Antibody Variants Against an Archaeal Universal Stress Protein

This site on an archaeal universal stress protein mixes acidic, polar and nonpolar side chains across helices, strands and loops. An antibody Fv covering it must fit that uneven surface and compensate the polar groups for the water they lose.

Target sequence: MYDTILLPVAPDGEGNDAIPHAESLATRYDATVHVLSVVDTAADAFRGPQAGAFAERVESAAQERVEAVAATLEAAGVEAVGSVVRGRPVEVIKRTVDDVGADLIVMPSHARSGLQRVLLGSVTEKVVRVAPVPVVTVPMADADAE

Starting Fv: VH: QVQLQESGPGLVKPSETLSLTCTVSGFSVSHHGLHWVRQAPGKGLEWLGVIRASGKTFYNTPFTSRLTISVDTSKNQFSLKLSSVTAADTAVYYCARDEMGTIDHWGQGTLVTVSS VL: EIVLTQSPDFQSVTPKEKVTITCRASQSVRNKLHWYQQKPDQSPKLLIKVAKKLASGIPSRFSGSGSGTDFTLTINSLEAEDAATYYCQQNRKHPYTFGQGTKLEIK

Structure prediction before any mutation:
Amino acid sequence: MYDTILLPVAPDGEGNDAIPHAESLATRYDATVHVLSVVDTAADAFRGPQAGAFAERVESAAQERVEAVAATLEAAGVEAVGSVVRGRPVEVIKRTVDDVGADLIVMPSHARSGLQRVLLGSVTEKVVRVAPVPVVTVPMADADAE
Amino acid sequence: QVQLQESGPGLVKPSETLSLTCTVSGFSVSHHGLHWVRQAPGKGLEWLGVIRASGKTFYNTPFTSRLTISVDTSKNQFSLKLSSVTAADTAVYYCARDEMGTIDHWGQGTLVTVSS
Amino acid sequence: EIVLTQSPDFQSVTPKEKVTITCRASQSVRNKLHWYQQKPDQSPKLLIKVAKKLASGIPSRFSGSGSGTDFTLTINSLEAEDAATYYCQQNRKHPYTFGQGTKLEIK
């Protein structure tokens, strides 16, 4: 059924309950997981001349995150390919589905806490509305459990 | 401007180790899968292997005991070593970049002749 | 290992004609089939990825179709510069493999 699963992840090292779901589905279907981190450019106008330096720091963090998630999946026997792309998250996710031939998206329904919770939820809701393939949304545990 | 360039000896003696380096520009070797592919004179393309950004390697079955692909991030280079070569290893060797699971850029290729 | 068999091995073609090249996989590669063009004395160049998506900068006269085991590369109006060898390649399963190639020459 599924051959390539797109797994968007946030650039930082926060937990993502969608990762074990992508692993389980990829194992079941002998699918490749494409791990994608999008460096959001929406705030660049507010940063002015410093926009490039900020983007480079976030891109470096995103690359580390993508590599770590890919390594976790490969340790579990799942083929994983990672990439970091600058752009607007919903647009990048849609383009990447087409570019890699993804047939499923697996992503969390919202971030666990803070600003990331708000941004991630907004992206997920938009992706569900416009995605050209099925989307699996994974509920996240409430952040206040600590 | 993504570019890849192979370098290394064009002549290697039988039973010795073929060693090639790919120097890249326009991207980091630590962020992409990196392939080696060869083409014997007048023949088709033969995939040798890949090293992924994670460091994991996959080699084509006939080469699993003889082939090593490695990365030098400080020089932005990756390399191929193929041990115990014979005349059958005479070919043009290409390095190539993987982008989003697909080979999208190739080096110019370098001919390696194995001759006694 | 997944064997890719192309047809024909060789074809002499007239400019402006429609050309069809096929690639058959020994087992399903789903949509993980790609096409490369190699002109004489040049490196391969990505033409089509994931069965049907044109690579950047590739003219629209090229198209790809198929899924599973049977794939087709089409050149809708052949130009002289399209004389080359064409390879299909799969990345569904390791080891990745290439078809044996299809050489197009201009009559």

All structures and all shifts in binding described here are computed predictions that no experiment has checked. H: and L: mark the antibody's heavy and light chains, and unprefixed residues belong to the target. Numbering is sequential along each chain. The baseline is the best design so far, initially the starting Fv.

Trial 1. Problem: What does R to I at position L:92, in CDR-L3, do? Solution: It is predicted to destabilize the complex greatly, so the baseline stays. L:R92 forms salt bridges with D3 and D30, which isoleucine cannot make. That loss is a plausible cause, although the variant cannot be placed reliably on the target.

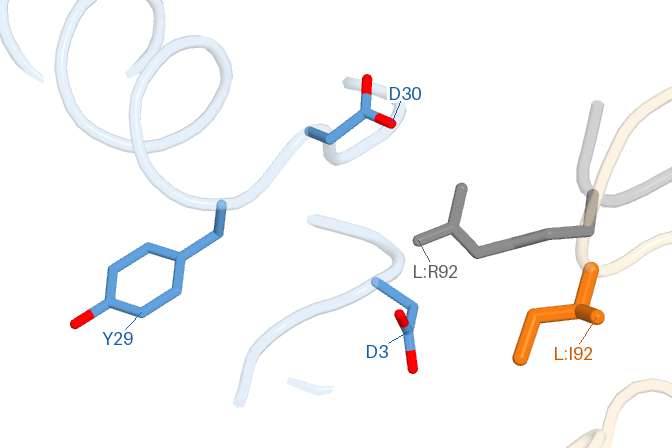
R to I at position L:92 near D3, Y29 and D30, with the old side chain gray, the new one orange and target residues blue. The close-ups each come from a single predicted structure, whose polar contacts are dashed; the text follows the consensus of the predictions, so the two can differ.

Trial 2. Problem: How does V to W at position L:50, in CDR-L2, fare? Solution: The variant is far less likely to bind, by the model, and is dropped. L:V50 rests against V100 and G101. Tryptophan may be too bulky for that space, though there is no dependable structure to show it.

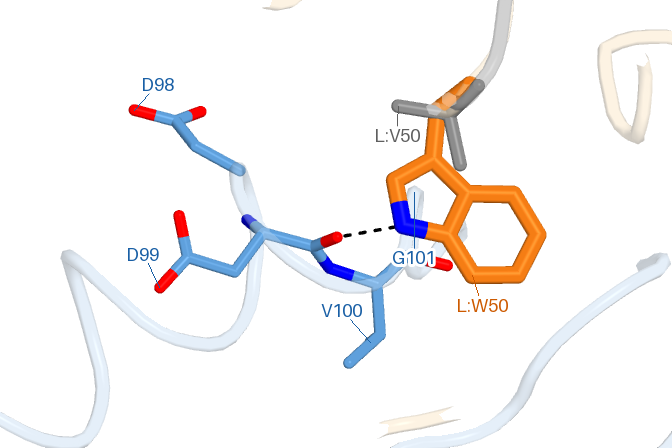
V to W at position L:50, with D98, D99, V100 and G101.

Trial 3. Problem: What follows from N to R at position L:31, in CDR-L1? Solution: A large stabilization is predicted, and this becomes the baseline. Arginine keeps asparagine's hydrogen bond to the G101 backbone and adds a salt bridge with D103, probably thanks to its length and positive charge. Neighbouring L:K32 also gains a salt bridge with D3.

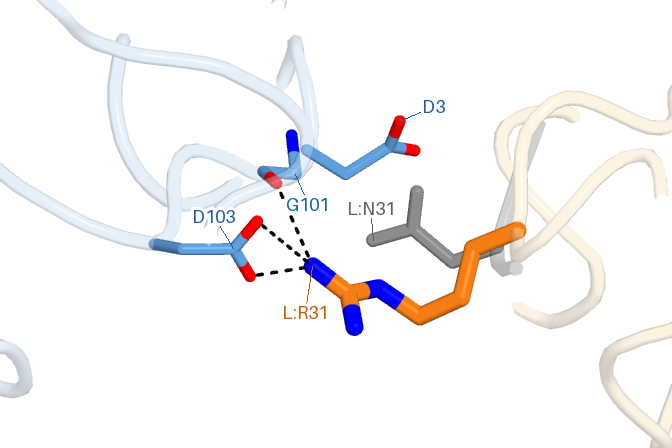
N to R at position L:31, with D3, G101 and D103.

Trial 4. Problem: What happens with R to S at position H:52 (CDR-H2) plus Y to V at position L:96 (CDR-L3)? Solution: Binding becomes much less likely, by the model, and neither edit is kept. In the baseline, E79 pairs with H:R52 and hydrogen-bonds to L:Y96. The shorter replacements probably cannot reach it, but the variant's placement is uncertain and the two effects cannot be separated.

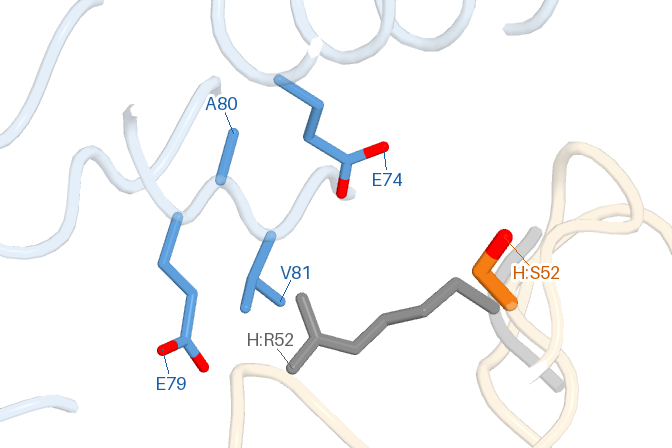
R to S at position H:52, overlaid on the baseline pose, with E74, E79, A80 and V81.

Trial 5. Problem: What is the effect of A to T at position H:53, in CDR-H2? Solution: Predicted stability is about unchanged, and alanine stays. Alanine grazes Q63 and E67, while threonine grazes only E67, suggesting that neither contributes much.

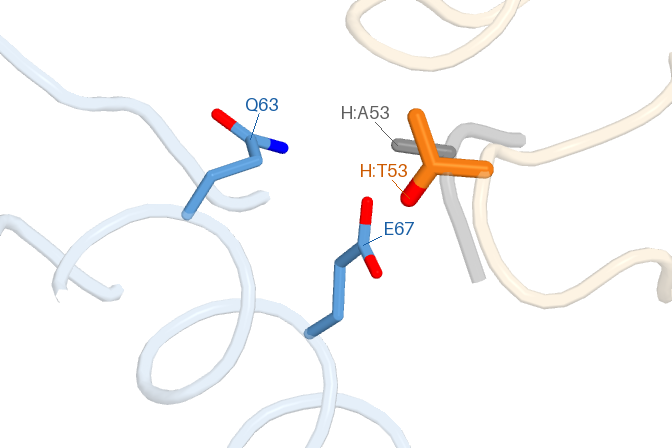
A to T at position H:53, with Q63 and E67.

Trial 6. Problem: How do R to H at position L:30 (CDR-L1) and R to A at position L:92 fare together? Solution: They are predicted to destabilize the complex and are dropped. Histidine still lies against D3 but loses arginine's salt bridge there and its hydrogen bonds to the Y2 and Y29 backbones. Alanine gives up the bridges to D3 and D30, and L:K32 loses its D3 bridge. Reduced charge pairing is the likely cause, with each edit's share unknown.

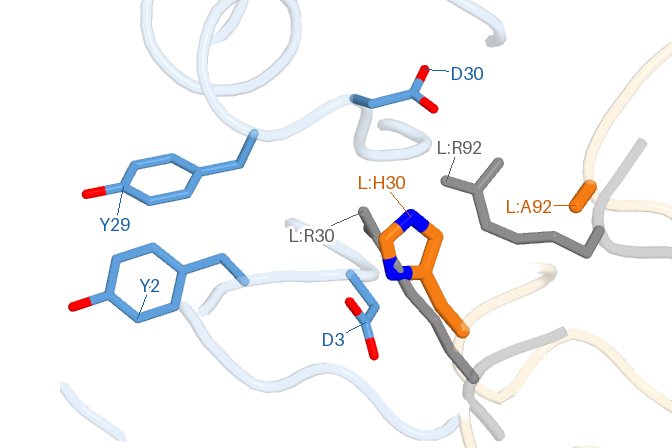
R to H at position L:30 and R to A at position L:92, with Y2, D3, Y29 and D30.

Trial 7. Problem: What comes of H to L at position H:31 (CDR-H1) with K to N at position L:49 (framework)? Solution: The model makes this variant far less likely to bind, so the baseline stands. Leucine meets Q63 as histidine does, and asparagine replaces lysine's faint contact with D99 by a hydrogen bond to its backbone. These contacts do not explain the drop, though removing a positive charge near D99 may matter.

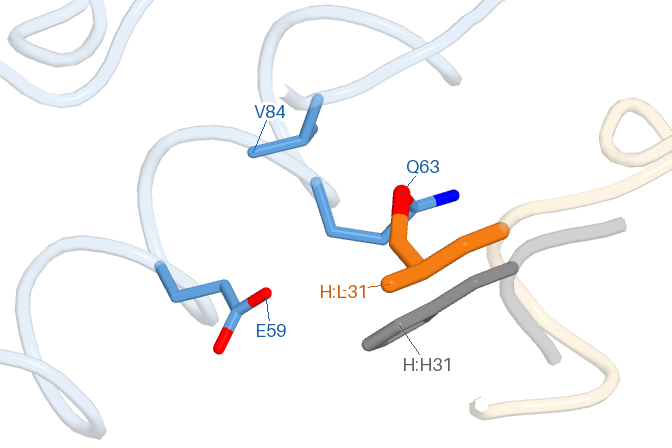
H to L at position H:31, with E59, Q63 and V84.

Trial 8. Problem: What if H to K at position H:31 accompanies R to N at position L:31? Solution: Strong destabilization is predicted, and both edits are discarded. Lysine keeps the Q63 contact, but asparagine loses the D103 salt bridge. L:K32 also loses its bonds to D3 and T32, while L:R30 gains contact with M1. Trial 3 suggests that the L:31 edit accounts for at least part of the cost.

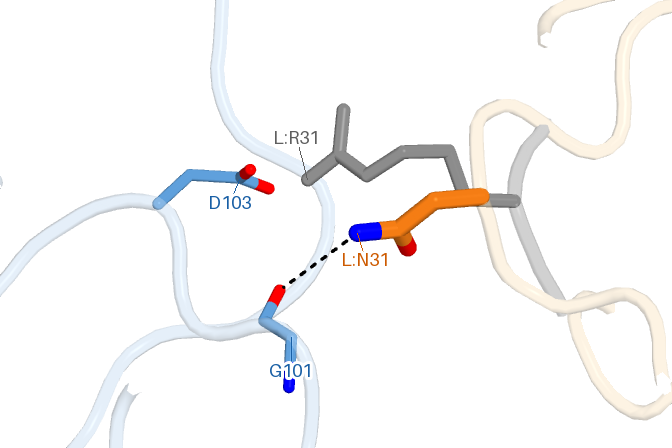
R to N at position L:31, with G101 and D103.

Trial 9. Problem: What results from A to K at position H:53 plus K to H at position L:53 (CDR-L2)? Solution: The pair is much less likely to bind, by the model, and is not kept. No reliable pose emerges. Mostly neutral histidine would probably forfeit the salt bridges from L:K53 to D98 and D99, but the long lysine replacing alanine near Q63 and E67 could also be responsible.

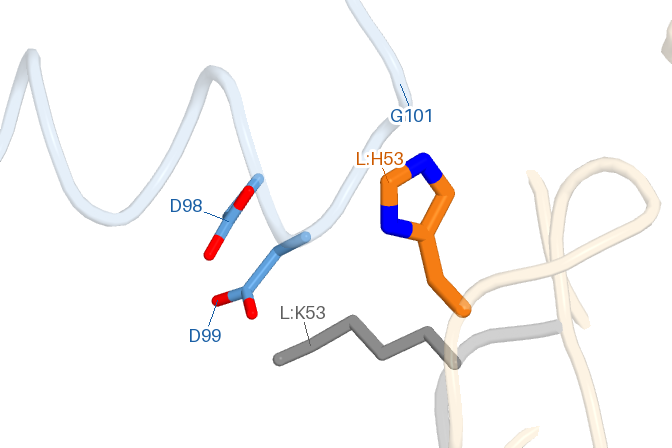
K to H at position L:53, with D98, D99 and G101.

Trial 10. Problem: How does E to Y at position H:99, in CDR-H3, fare? Solution: It is predicted to stabilize the complex and joins the baseline. Glutamate has no lasting target contact, whereas tyrosine brushes V85; elsewhere, L:K53 packs less closely with D99. So light a contact explains little, and removing a negative charge near an acidic target may contribute.

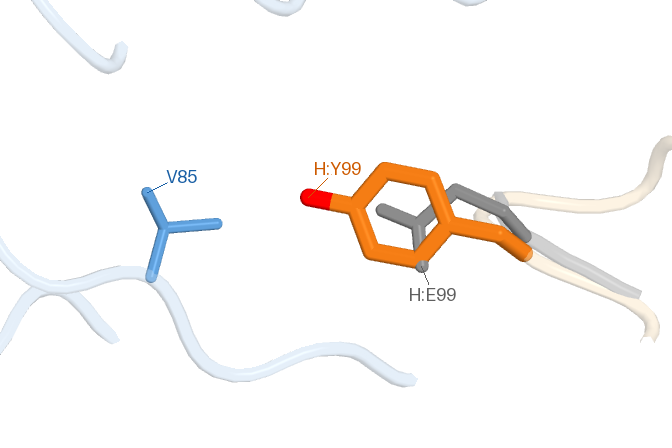
E to Y at position H:99, with V85.

Trial 11. Problem: What do R to I at position H:52 and K to R at position L:49 do together? Solution: They greatly destabilize the modelled complex, and the baseline holds. Isoleucine only skims E74, where arginine bridges both E74 and E79. L:49 trades packing against D99 for a hydrogen bond to its backbone, and L:K32 loses its D3 bridge. The missing H:52 charge is a likely factor, as in trial 4, but is not isolated.

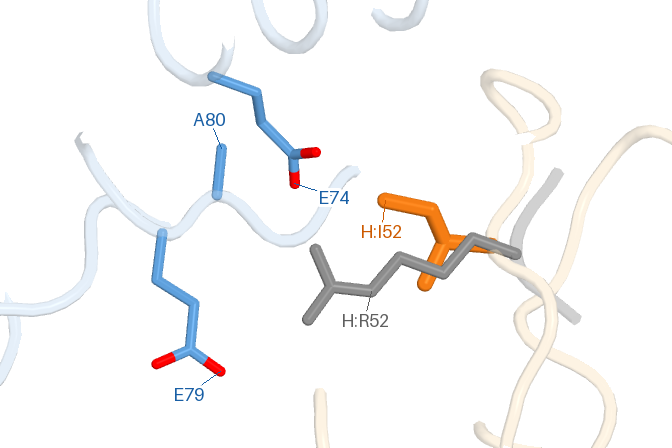
R to I at position H:52, with E74, E79 and A80.

Trial 12. Problem: What does H to L at position H:31 do alone? Solution: Binding is less likely, by the model, so histidine remains. Packing against Q63 dwindles to a marginal contact, and L:R31 loses its hydrogen bond to the G101 backbone. Histidine's flat, polar ring may suit glutamine better than leucine does.

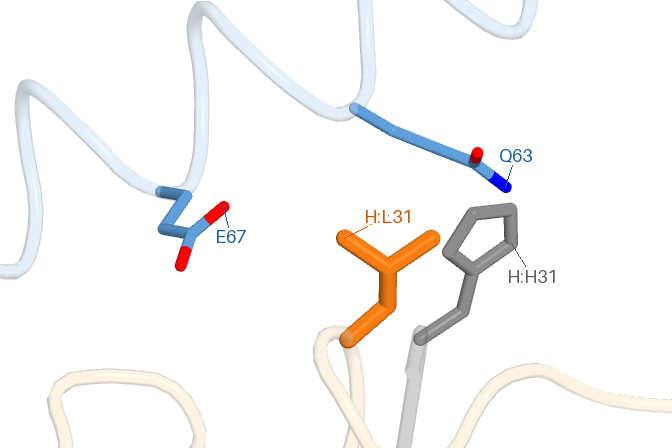
H to L at position H:31, with Q63 and E67.

Trial 13. Problem: What follows from R to Y at position L:92? Solution: The edit is predicted to destabilize the complex and is dropped. Tyrosine finds no steady partner, the bridges to D3 and D30 disappear, and L:K32 loses its own to D3. With trials 1 and 6, this points to a need for positive charge here.

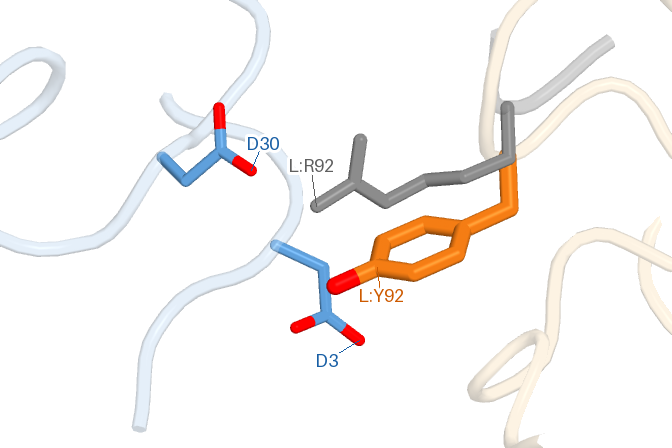
R to Y at position L:92, with D3 and D30.

Trial 14. Problem: How does R to N at position L:31 fare by itself? Solution: By the model, the variant is less likely to bind, and arginine stays. The G101 backbone hydrogen bond survives while the D103 salt bridge goes, and renewed packing of L:K53 against D99 apparently does not compensate. This supports the D103 bridge as arginine's advantage.

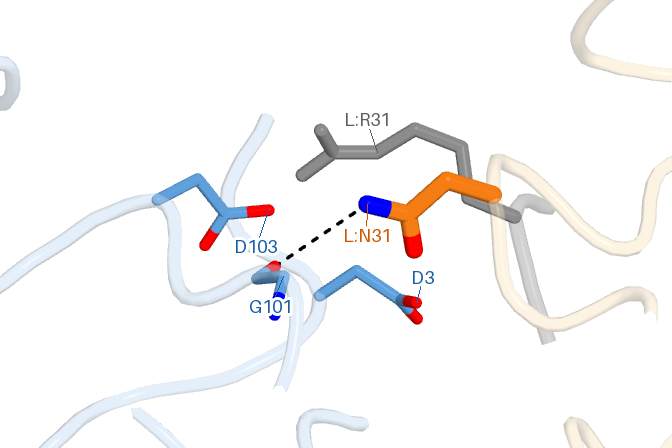
R to N at position L:31, with D3, G101 and D103.

Trial 15. Problem: What is the effect of Y to T at position H:99? Solution: A large destabilization is predicted, so tyrosine is retained. Threonine loses only a glancing contact with V85, too little to explain the result. Since it too is uncharged, charge removal alone seems an inadequate account of trial 10; the ring may help shape the loop.

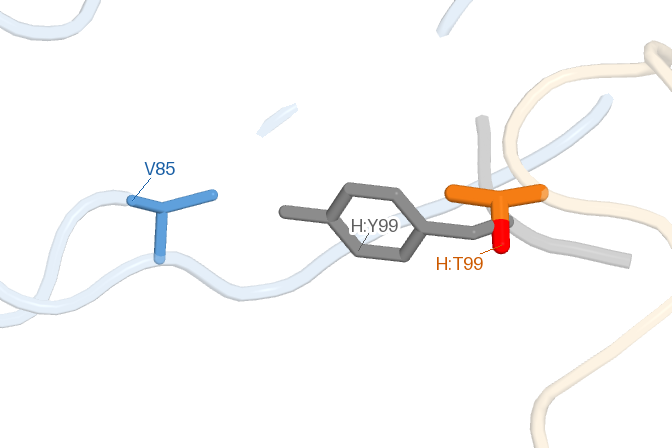
Y to T at position H:99, with V85.

Trial 16. Problem: What happens with G to L at position H:101 (CDR-H3) plus R to Q at position L:30? Solution: The variant is more likely to bind, by the model, and becomes the baseline. Glycine hardly reaches V81, whereas leucine nestles against V81 and H34, and H:M100 loses its H34 contact. Glutamine hydrogen-bonds to D3, replacing arginine's salt bridge there and its bonds to the Y29 and D30 backbones. L:K32 and L:R92 also lose their D3 bridges. Added nonpolar packing may outweigh these losses, but neither edit is tested alone.

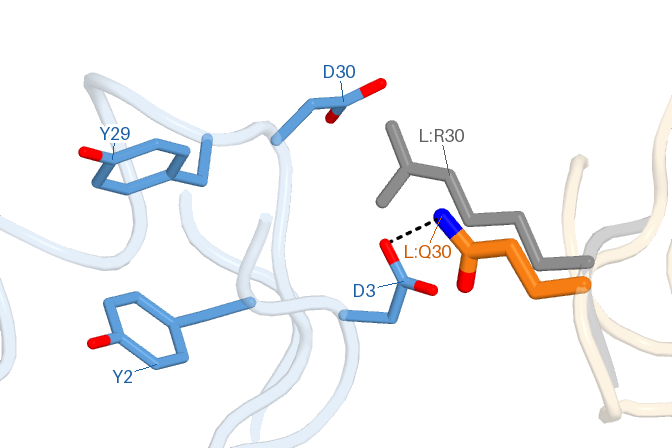
R to Q at position L:30, with Y2, D3, Y29 and D30.

Trial 17. Problem: What does A to T at position H:53 do on this baseline? Solution: The variant is about as likely to bind, by the model, and the baseline is kept. Alanine has no consistent target contact here and threonine just reaches E67, probably too lightly to matter.

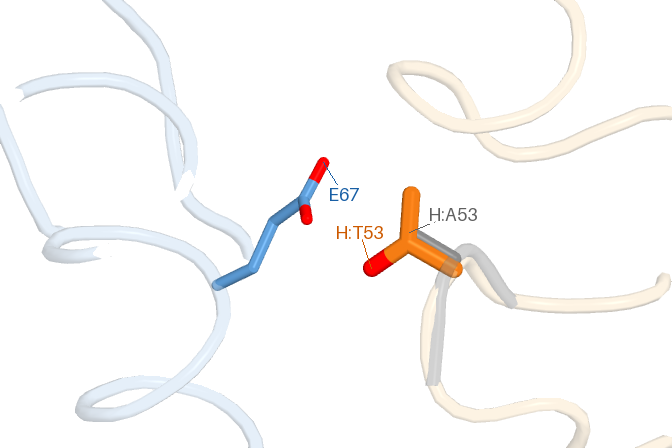
A to T at position H:53, with E67.

The best design overall comes from trial 16. It carries L:Q30, L:R31, H:Y99 and H:L101, has a confidently predicted interface, and is far more likely to bind than the start, by the model.

Final Fv: VH: QVQLQESGPGLVKPSETLSLTCTVSGFSVSHHGLHWVRQAPGKGLEWLGVIRASGKTFYNTPFTSRLTISVDTSKNQFSLKLSSVTAADTAVYYCARDYMLTIDHWGQGTLVTVSS VL: EIVLTQSPDFQSVTPKEKVTITCRASQSVQRKLHWYQQKPDQSPKLLIKVAKKLASGIPSRFSGSGSGTDFTLTINSLEAEDAATYYCQQNRKHPYTFGQGTKLEIK

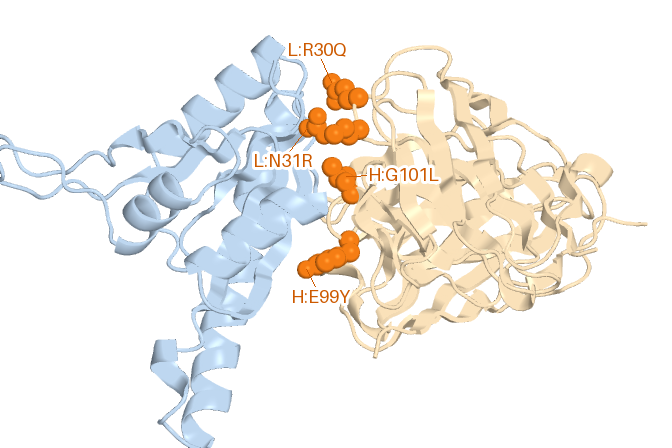
The whole final complex, with the target pale blue, the binder pale orange and side chains that differ from the start as orange spheres.

The predictions favor long, positive side chains facing the target's carboxylates: L:R31 at D103, L:R92 at D30 and, on evidence from paired edits, H:R52 at E74 and E79 and L:K53 at D98 and D99. D3 can be met with hydrogen bonds, from L:Q30 and, at its backbone, L:K32, while L:Y96 hydrogen-bonds to E79.

They also favor fitted packing: compact L:V50 against V100, H:H31 against Q63, and nonpolar H:M100 and H:L101 across S83, T96, V100, H34 and V81. Tyrosine is preferred at H:99 for reasons the contacts leave open, and H:53 accepts alanine or threonine. The model argues against uncharged replacements at L:31 and L:92, and probably H:52 and L:53, as well as tryptophan at L:50, leucine at H:31, and threonine or glutamate at H:99.